# Mutating a minibinder against Histoplasma yeast-phase specific protein

The target is the yeast-phase specific protein from Histoplasma.

Target sequence: MKTIYSFTRFSLLYFLCAAAETSATFILKTTLDVGEAFGQLDYTPSGMRPVKWTPYMEYATPVMLDNSTQLEIFDQNTTYYLNWDNSTASTGIYFSNASLGSGITMLQMDADGCLQWLPATGNPNGWMWCYMMDYQYRMFFYNTSFIGPPEGCGFSPVCLIPYQNKKQGVFKGRQRF

Starting binder: MKNMTKEEKKKFLDSISDEELKELVKEKAKELGIPKLGDMPYPGENEEEQKRIYREHIKEALLK

Predicted complex (target, then binder):
Amino acid sequence: MKTIYSFTRFSLLYFLCAAAETSATFILKTTLDVGEAFGQLDYTPSGMRPVKWTPYMEYATPVMLDNSTQLEIFDQNTTYYLNWDNSTASTGIYFSNASLGSGITMLQMDADGCLQWLPATGNPNGWMWCYMMDYQYRMFFYNTSFIGPPEGCGFSPVCLIPYQNKKQGVFKGRQRF
Amino acid sequence: MKNMTKEEKKKFLDSISDEELKELVKEKAKELGIPKLGDMPYPGENEEEQKRIYREHIKEALLK
């Protein structure tokens, strides 16, 4: 098994490298109360750019965890960064609000390919979806360890999965390695 | 809001209270079969800003 283990690990690594050379994109996935959903950069009338959860993988916005520990979000020809609106942070609640130029730092992937936000000492597993009053599921973080999620919300990991890039013309020309 | 133009709907939605607006949202959610909406506060530095933000979001959703 030693040779098989080495070959298997090389095969997985080679597959990841080959995928990175042809497309530098992943998409966000989480599990809502109604099933799997994928992260799409939203537009709101207030001007905020939250991540919303869509059941349709073809609408998911490509993302990349960069070497600066930030999550880049590629909206057509514009690069946004995952960020928080901190106006409710005193309650431990962070509303996603992607920004230009830079975003939150100290993001990393765990062994399962799911996001960790290291500053979240109150609740490392605090990735949260909420079904909002405008009928959208949106991404939040809830940084408290001893209170369950608010009504209409649920905790679920946010994971990066490889994106098949056959029909995504918006991102086909953007490759960073 | 039945039989109203989009402009008449906007005027109506701007004129009603927060309580009335939230009740319209709940009625619409029942029509759409949505079991429960989240009750967490919208972003905003204070109650007035939060009110402005969620009213904008809700109005757009109701005008669709």

Every structure and binding effect described here comes from computation, not measurement.

## Step 1: V25Y/E60W

Aromatic residues replace V25 in the binder's second helix and E60 in its third. The starting design, our first reference, has no reliable placement on the target, so neither has contacts to report. Recognition of the target is predicted to be poorer in this variant. It also lacks a reliable placement, leaving the result unexplained, and the reference stays.

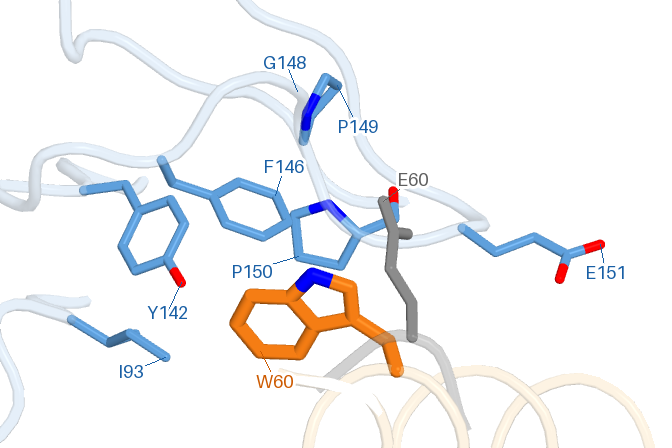
E60W, with the old binder overlaid on the new pose, shows the old side chain in gray, the new in orange and target residues including I93, Y142 and F146 in blue. Throughout, dashed lines are the polar contacts of just the one model drawn; only those that persist from model to model count as bonds in the text.

## Step 2: M40F/E56L

Loop residue M40 becomes phenylalanine, and E56 in the third helix becomes leucine. Again, their original contacts are unknown. The variant's predicted engagement with the target intensifies, and it becomes the reference.

A well-defined complex now appears. Binder F40 rests against the target's strand residues C130, F140 and C153, while binder L56 meets target P45 and S46. Burying nonpolar surface probably helps settle the binder, though neither mutation can be credited separately.

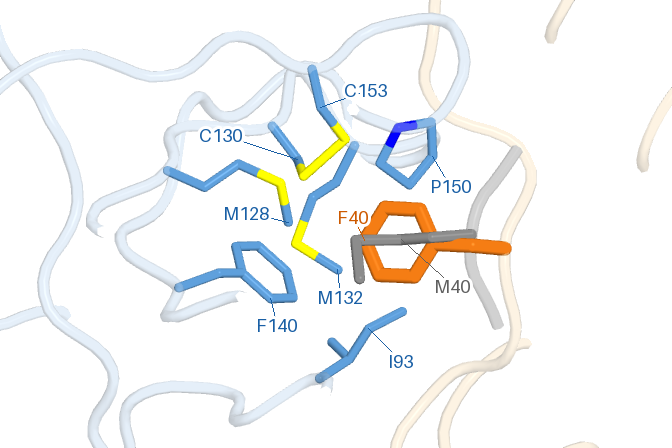
M40F is shown with target residues including C130, M132, F140 and C153.

## Step 3: H57L

Leucine replaces H57, a third-helix residue that touches target T44, P45 and D134 and hydrogen-bonds to target S46. The computed outcome is a greatly destabilized complex, and H57 stays.

The variant has no dependable binding position. Leucine's side chain cannot form hydrogen bonds, which may make it a poor match for these partly polar target loops.

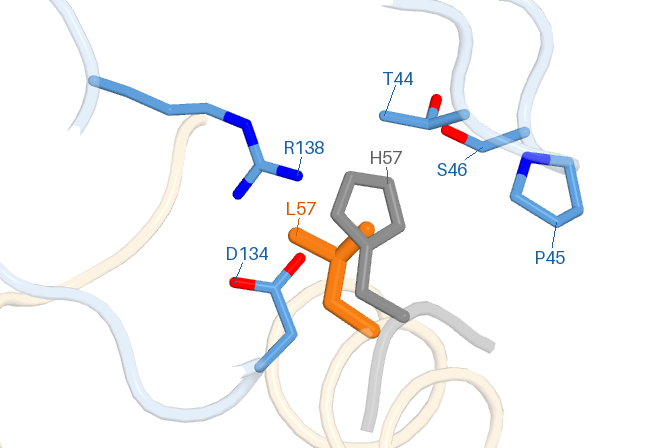
H57L is shown with target T44, P45, S46, D134 and R138.

## Step 4: L37R

L37, in the binder's loop, nestles against target Y131, M133 and Y135. Changing it to arginine is predicted to reduce binding sharply relative to the reference, so the mutation is dropped.

The model can no longer place the binder with confidence. A charged group is plausibly costly to bury among two aromatic rings and a methionine.

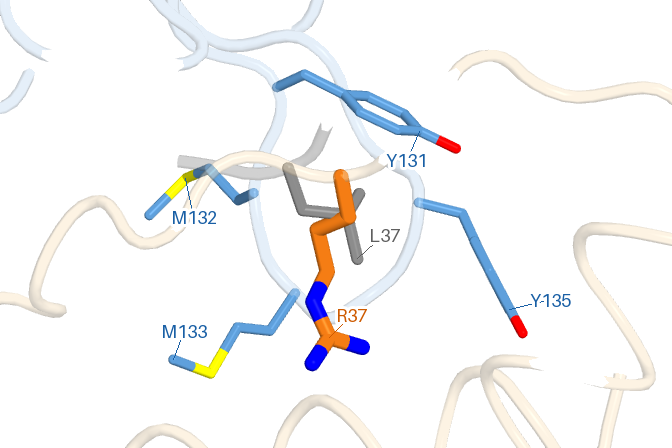
L37R is shown with target Y131, M132, M133 and Y135.

## Step 5: A29Q

Glutamine replaces A29, which grazes target Y135 from the second helix. Modelled recognition of the target is far poorer, and alanine stays.

No clear binding arrangement remains. Alanine's light contact may conceal a tight space with no room for a longer side chain.

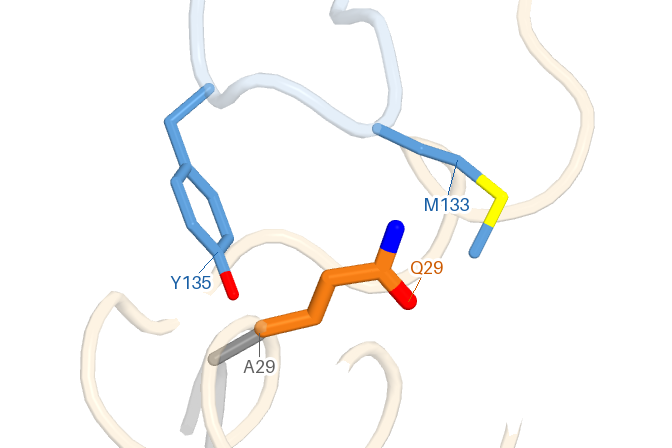
A29Q is overlaid on the earlier design's pose, with target M133 and Y135.

## Step 6: V25A/P43W

This step shrinks V25 to alanine and swaps loop residue P43 for tryptophan. V25 contacts target M133 and Y135, with a backbone hydrogen bond to the latter, while P43 lies against target M48, D85 and F95. Predicted engagement fades steeply, and neither mutation is kept.

The binder's position becomes uncertain. Lost valine packing, a bulky tryptophan or the loss of proline's rigidity could each be responsible.

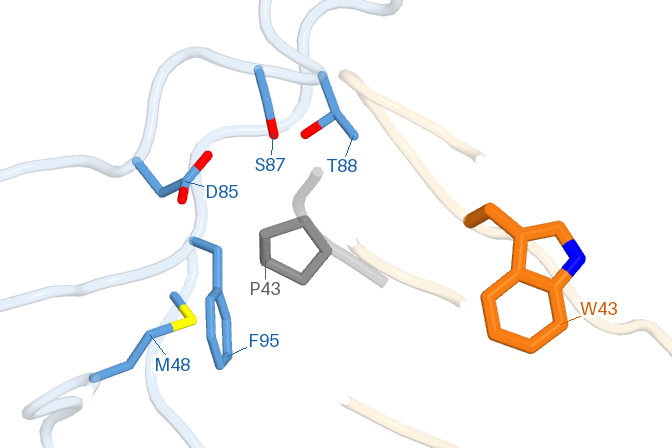
P43W is overlaid on the earlier design's pose, with target M48, D85, S87, T88 and F95.

## Step 7: V25R

V25 now changes alone, putting arginine beside target M133 and Y135. The predicted outcome is a much less stable complex, so valine stays.

The variant finds no convincing placement. This largely nonpolar site may need a side chain of about valine's size and character. That would also fit the tyrosine and alanine variants, although both carried a second mutation.

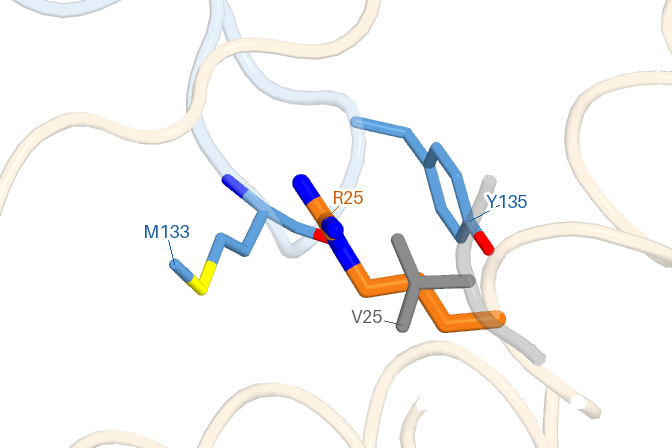
V25R is shown with target M133 and Y135.

## Step 8: G38A

Loop residue G38 forms a backbone-to-backbone hydrogen bond with target Y131, and alanine adds a methyl group to it. Relative to the reference, this improves predicted binding, and G38A is carried forward.

A38 keeps the hydrogen bond and gains contact with target G152, while binder D39 now touches target M133. The extra packing may help, as may a stiffer loop, since alanine allows fewer backbone shapes than glycine.

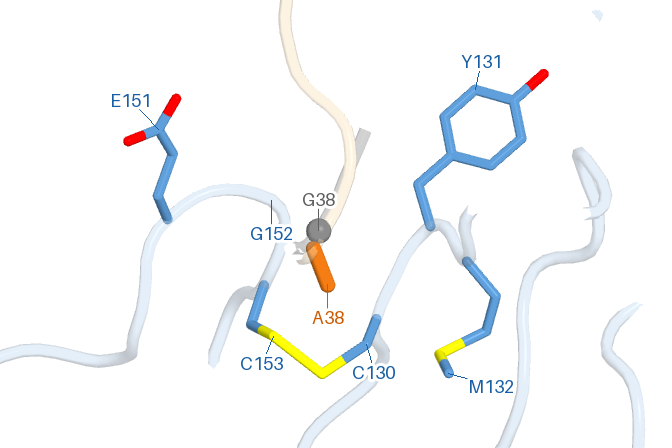
G38A is shown with target residues including C130, Y131 and G152.

## Step 9: I34F

Phenylalanine replaces I34, a loop residue resting against target Y131 and Y135. Recognition is predicted to be much poorer, and the reference is unchanged.

The complex loses its defined arrangement. Both side chains are hydrophobic, so shape is the likelier problem: a broad ring may not fit where branched isoleucine does.

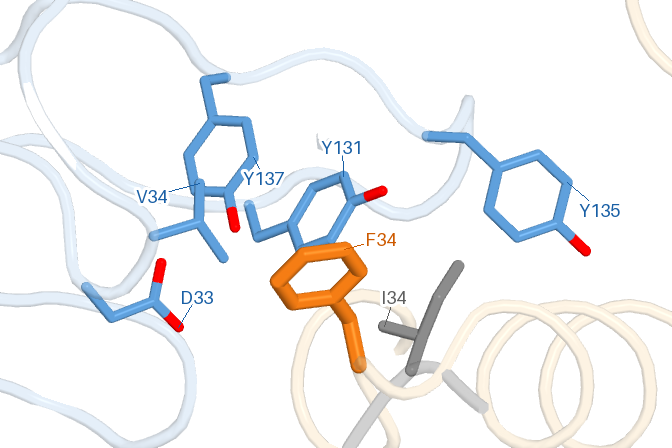
I34F is overlaid on the earlier design's pose, with target residues including Y131, Y135 and Y137.

## Step 10: D18T

D18, in the second helix, has no consistent contact with the target and becomes threonine. Modelled engagement strengthens, making this variant the reference.

T18 makes no lasting contact either, but the interface changes elsewhere. Binder F40 gains target F95 and loses target C153, binder Y54 reaches target M133, and binder H57 adds a hydrogen bond to target D134. The benefit seems indirect, and the contacts do not reveal how threonine produces it.

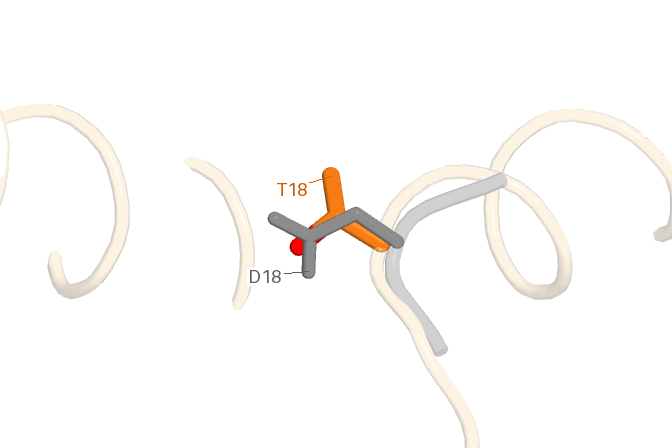
D18T is shown with no target residue near enough to draw.

## Step 11: L37Q

Glutamine takes the place of loop residue L37 against target Y131, M133 and Y135. The computed outcome is a strongly destabilized complex, so leucine stays.

Q37 keeps those neighbors and adds a hydrogen bond to the backbone of target M132. Binder K26 and I58 gain contact with target M133 and D134 respectively, while binder Y42 loses target F95. Together with L37R, this suggests that burying a polar group here costs more than a new hydrogen bond repays.

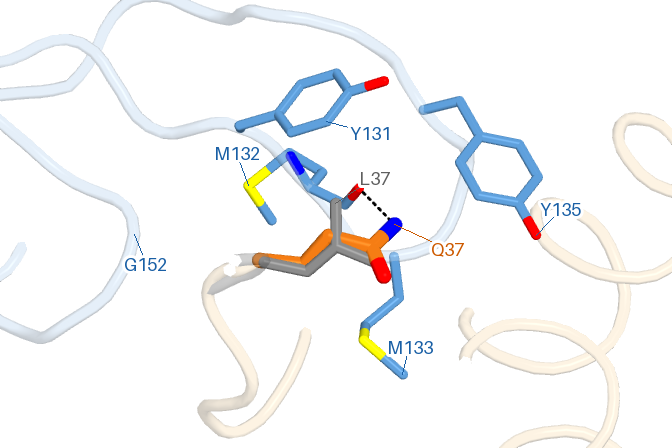
L37Q is shown with target Y131, M132, M133, Y135 and G152.

## Step 12: I34F

Phenylalanine is tried at position 34 in the reference that now carries T18, where isoleucine still contacts target Y131 and Y135. The mutation greatly reduces predicted binding and is discarded.

The binder shifts, and F34 touches only Y131 of that pair. Binder K22, A38 and Y42 lose their respective contacts with target M133, G152 and F95. The ring appears to fit only by displacing other parts of the interface.

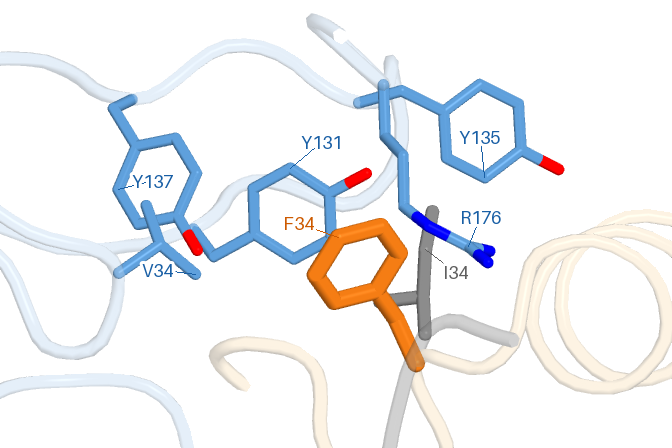
I34F is shown with target V34, Y131, Y135, Y137 and R176.

## Step 13: A29L

Leucine replaces A29, the second-helix residue that brushes target Y135. Predicted recognition is far poorer, and the reference holds.

The binder has no trustworthy placement. Since nonpolar leucine fares like polar glutamine, size looks more important here than polarity.

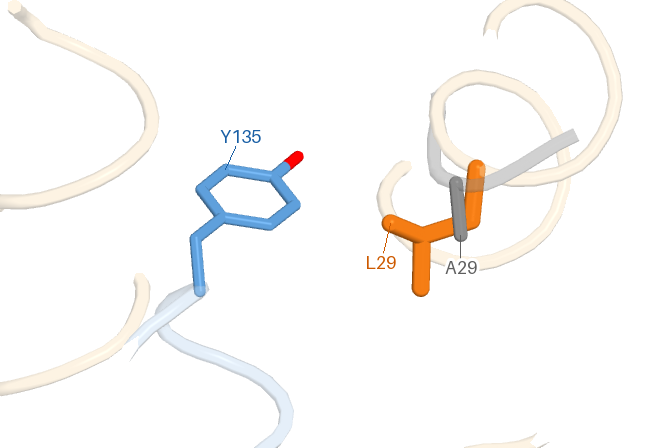
A29L is shown with target Y135.

## Step 14: K22L

K22 leans on target M133 from the second helix and becomes leucine. Engagement is expected to fade, so lysine stays.

L22 still touches target M133. Binder F40 regains target C153, but binder H57 loses its hydrogen bond to target D134. That loss may outweigh any benefit of a more hydrophobic partner for methionine.

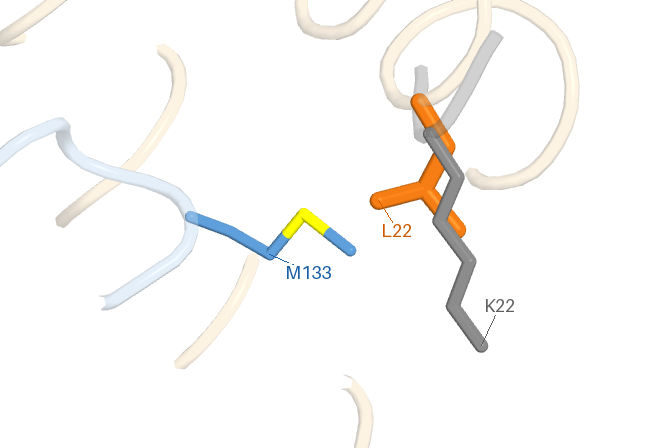
K22L is shown with target M133.

## Step 15: A29I

Isoleucine puts a branched side chain where A29 lightly meets target Y135. The modelled outcome is a severely destabilized complex, and alanine is retained.

No reliable binding position emerges. As with glutamine and leucine, crowding is the likely cause, either against the target or within the binder.

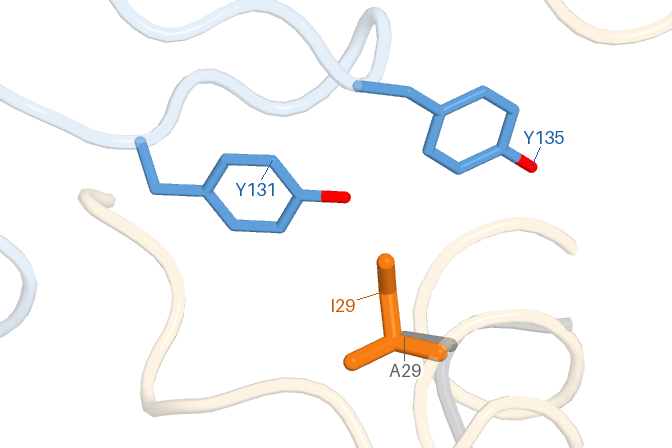
A29I is shown with target Y131 and Y135.

## The final design: D18T/G38A/M40F/E56L

The best design is the reference from step 10. It has a confidently modelled interface and far better predicted binding than the start.

Final binder: MKNMTKEEKKKFLDSISTEELKELVKEKAKELGIPKLADFPYPGENEEEQKRIYRLHIKEALLK

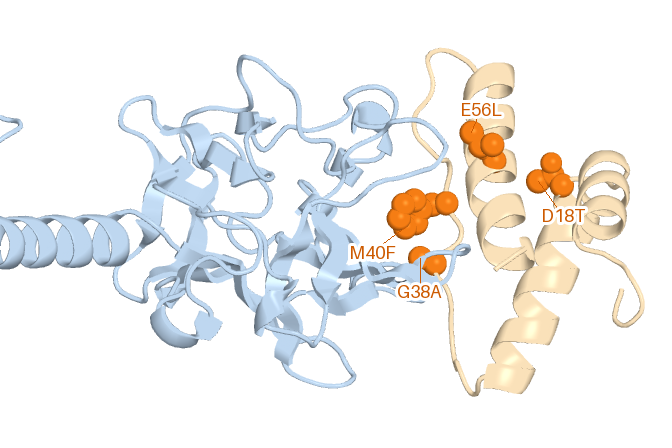
The whole final complex shows the target in pale blue, the binder in pale orange and the side chains that differ from the start as orange spheres.

## What this target wants from a binder

The predictions favor a binder loop that lays nonpolar side chains across the target's strands. In the final design, aromatic F40 meets target I93, F95, C130, M132 and F140, with binder Y42 and P43 also covering target F95. Aliphatic I34 and L37 suit target Y131 and Y135. Small A38 adds packing while keeping its backbone hydrogen bond to target Y131.

On the binder's helices, the predictions favor compact, nonpolar V25 against target M133 and Y135, with little bulk at nearby position 29. Binder H57 supplies hydrogen bonds to target S46 and D134, and its neighbor L56 covers target P45 and S46, although L56 and F40 were only introduced together. Away from the contacts, threonine is preferred to aspartate at binder position 18.

The same predictions argue against polar or charged residues at binder position 37, arginine at 25, phenylalanine at 34, larger side chains at 29, and leucine at 22 or 57. Added hydrophobic bulk appears to help only where it fits and leaves the existing hydrogen bonds intact.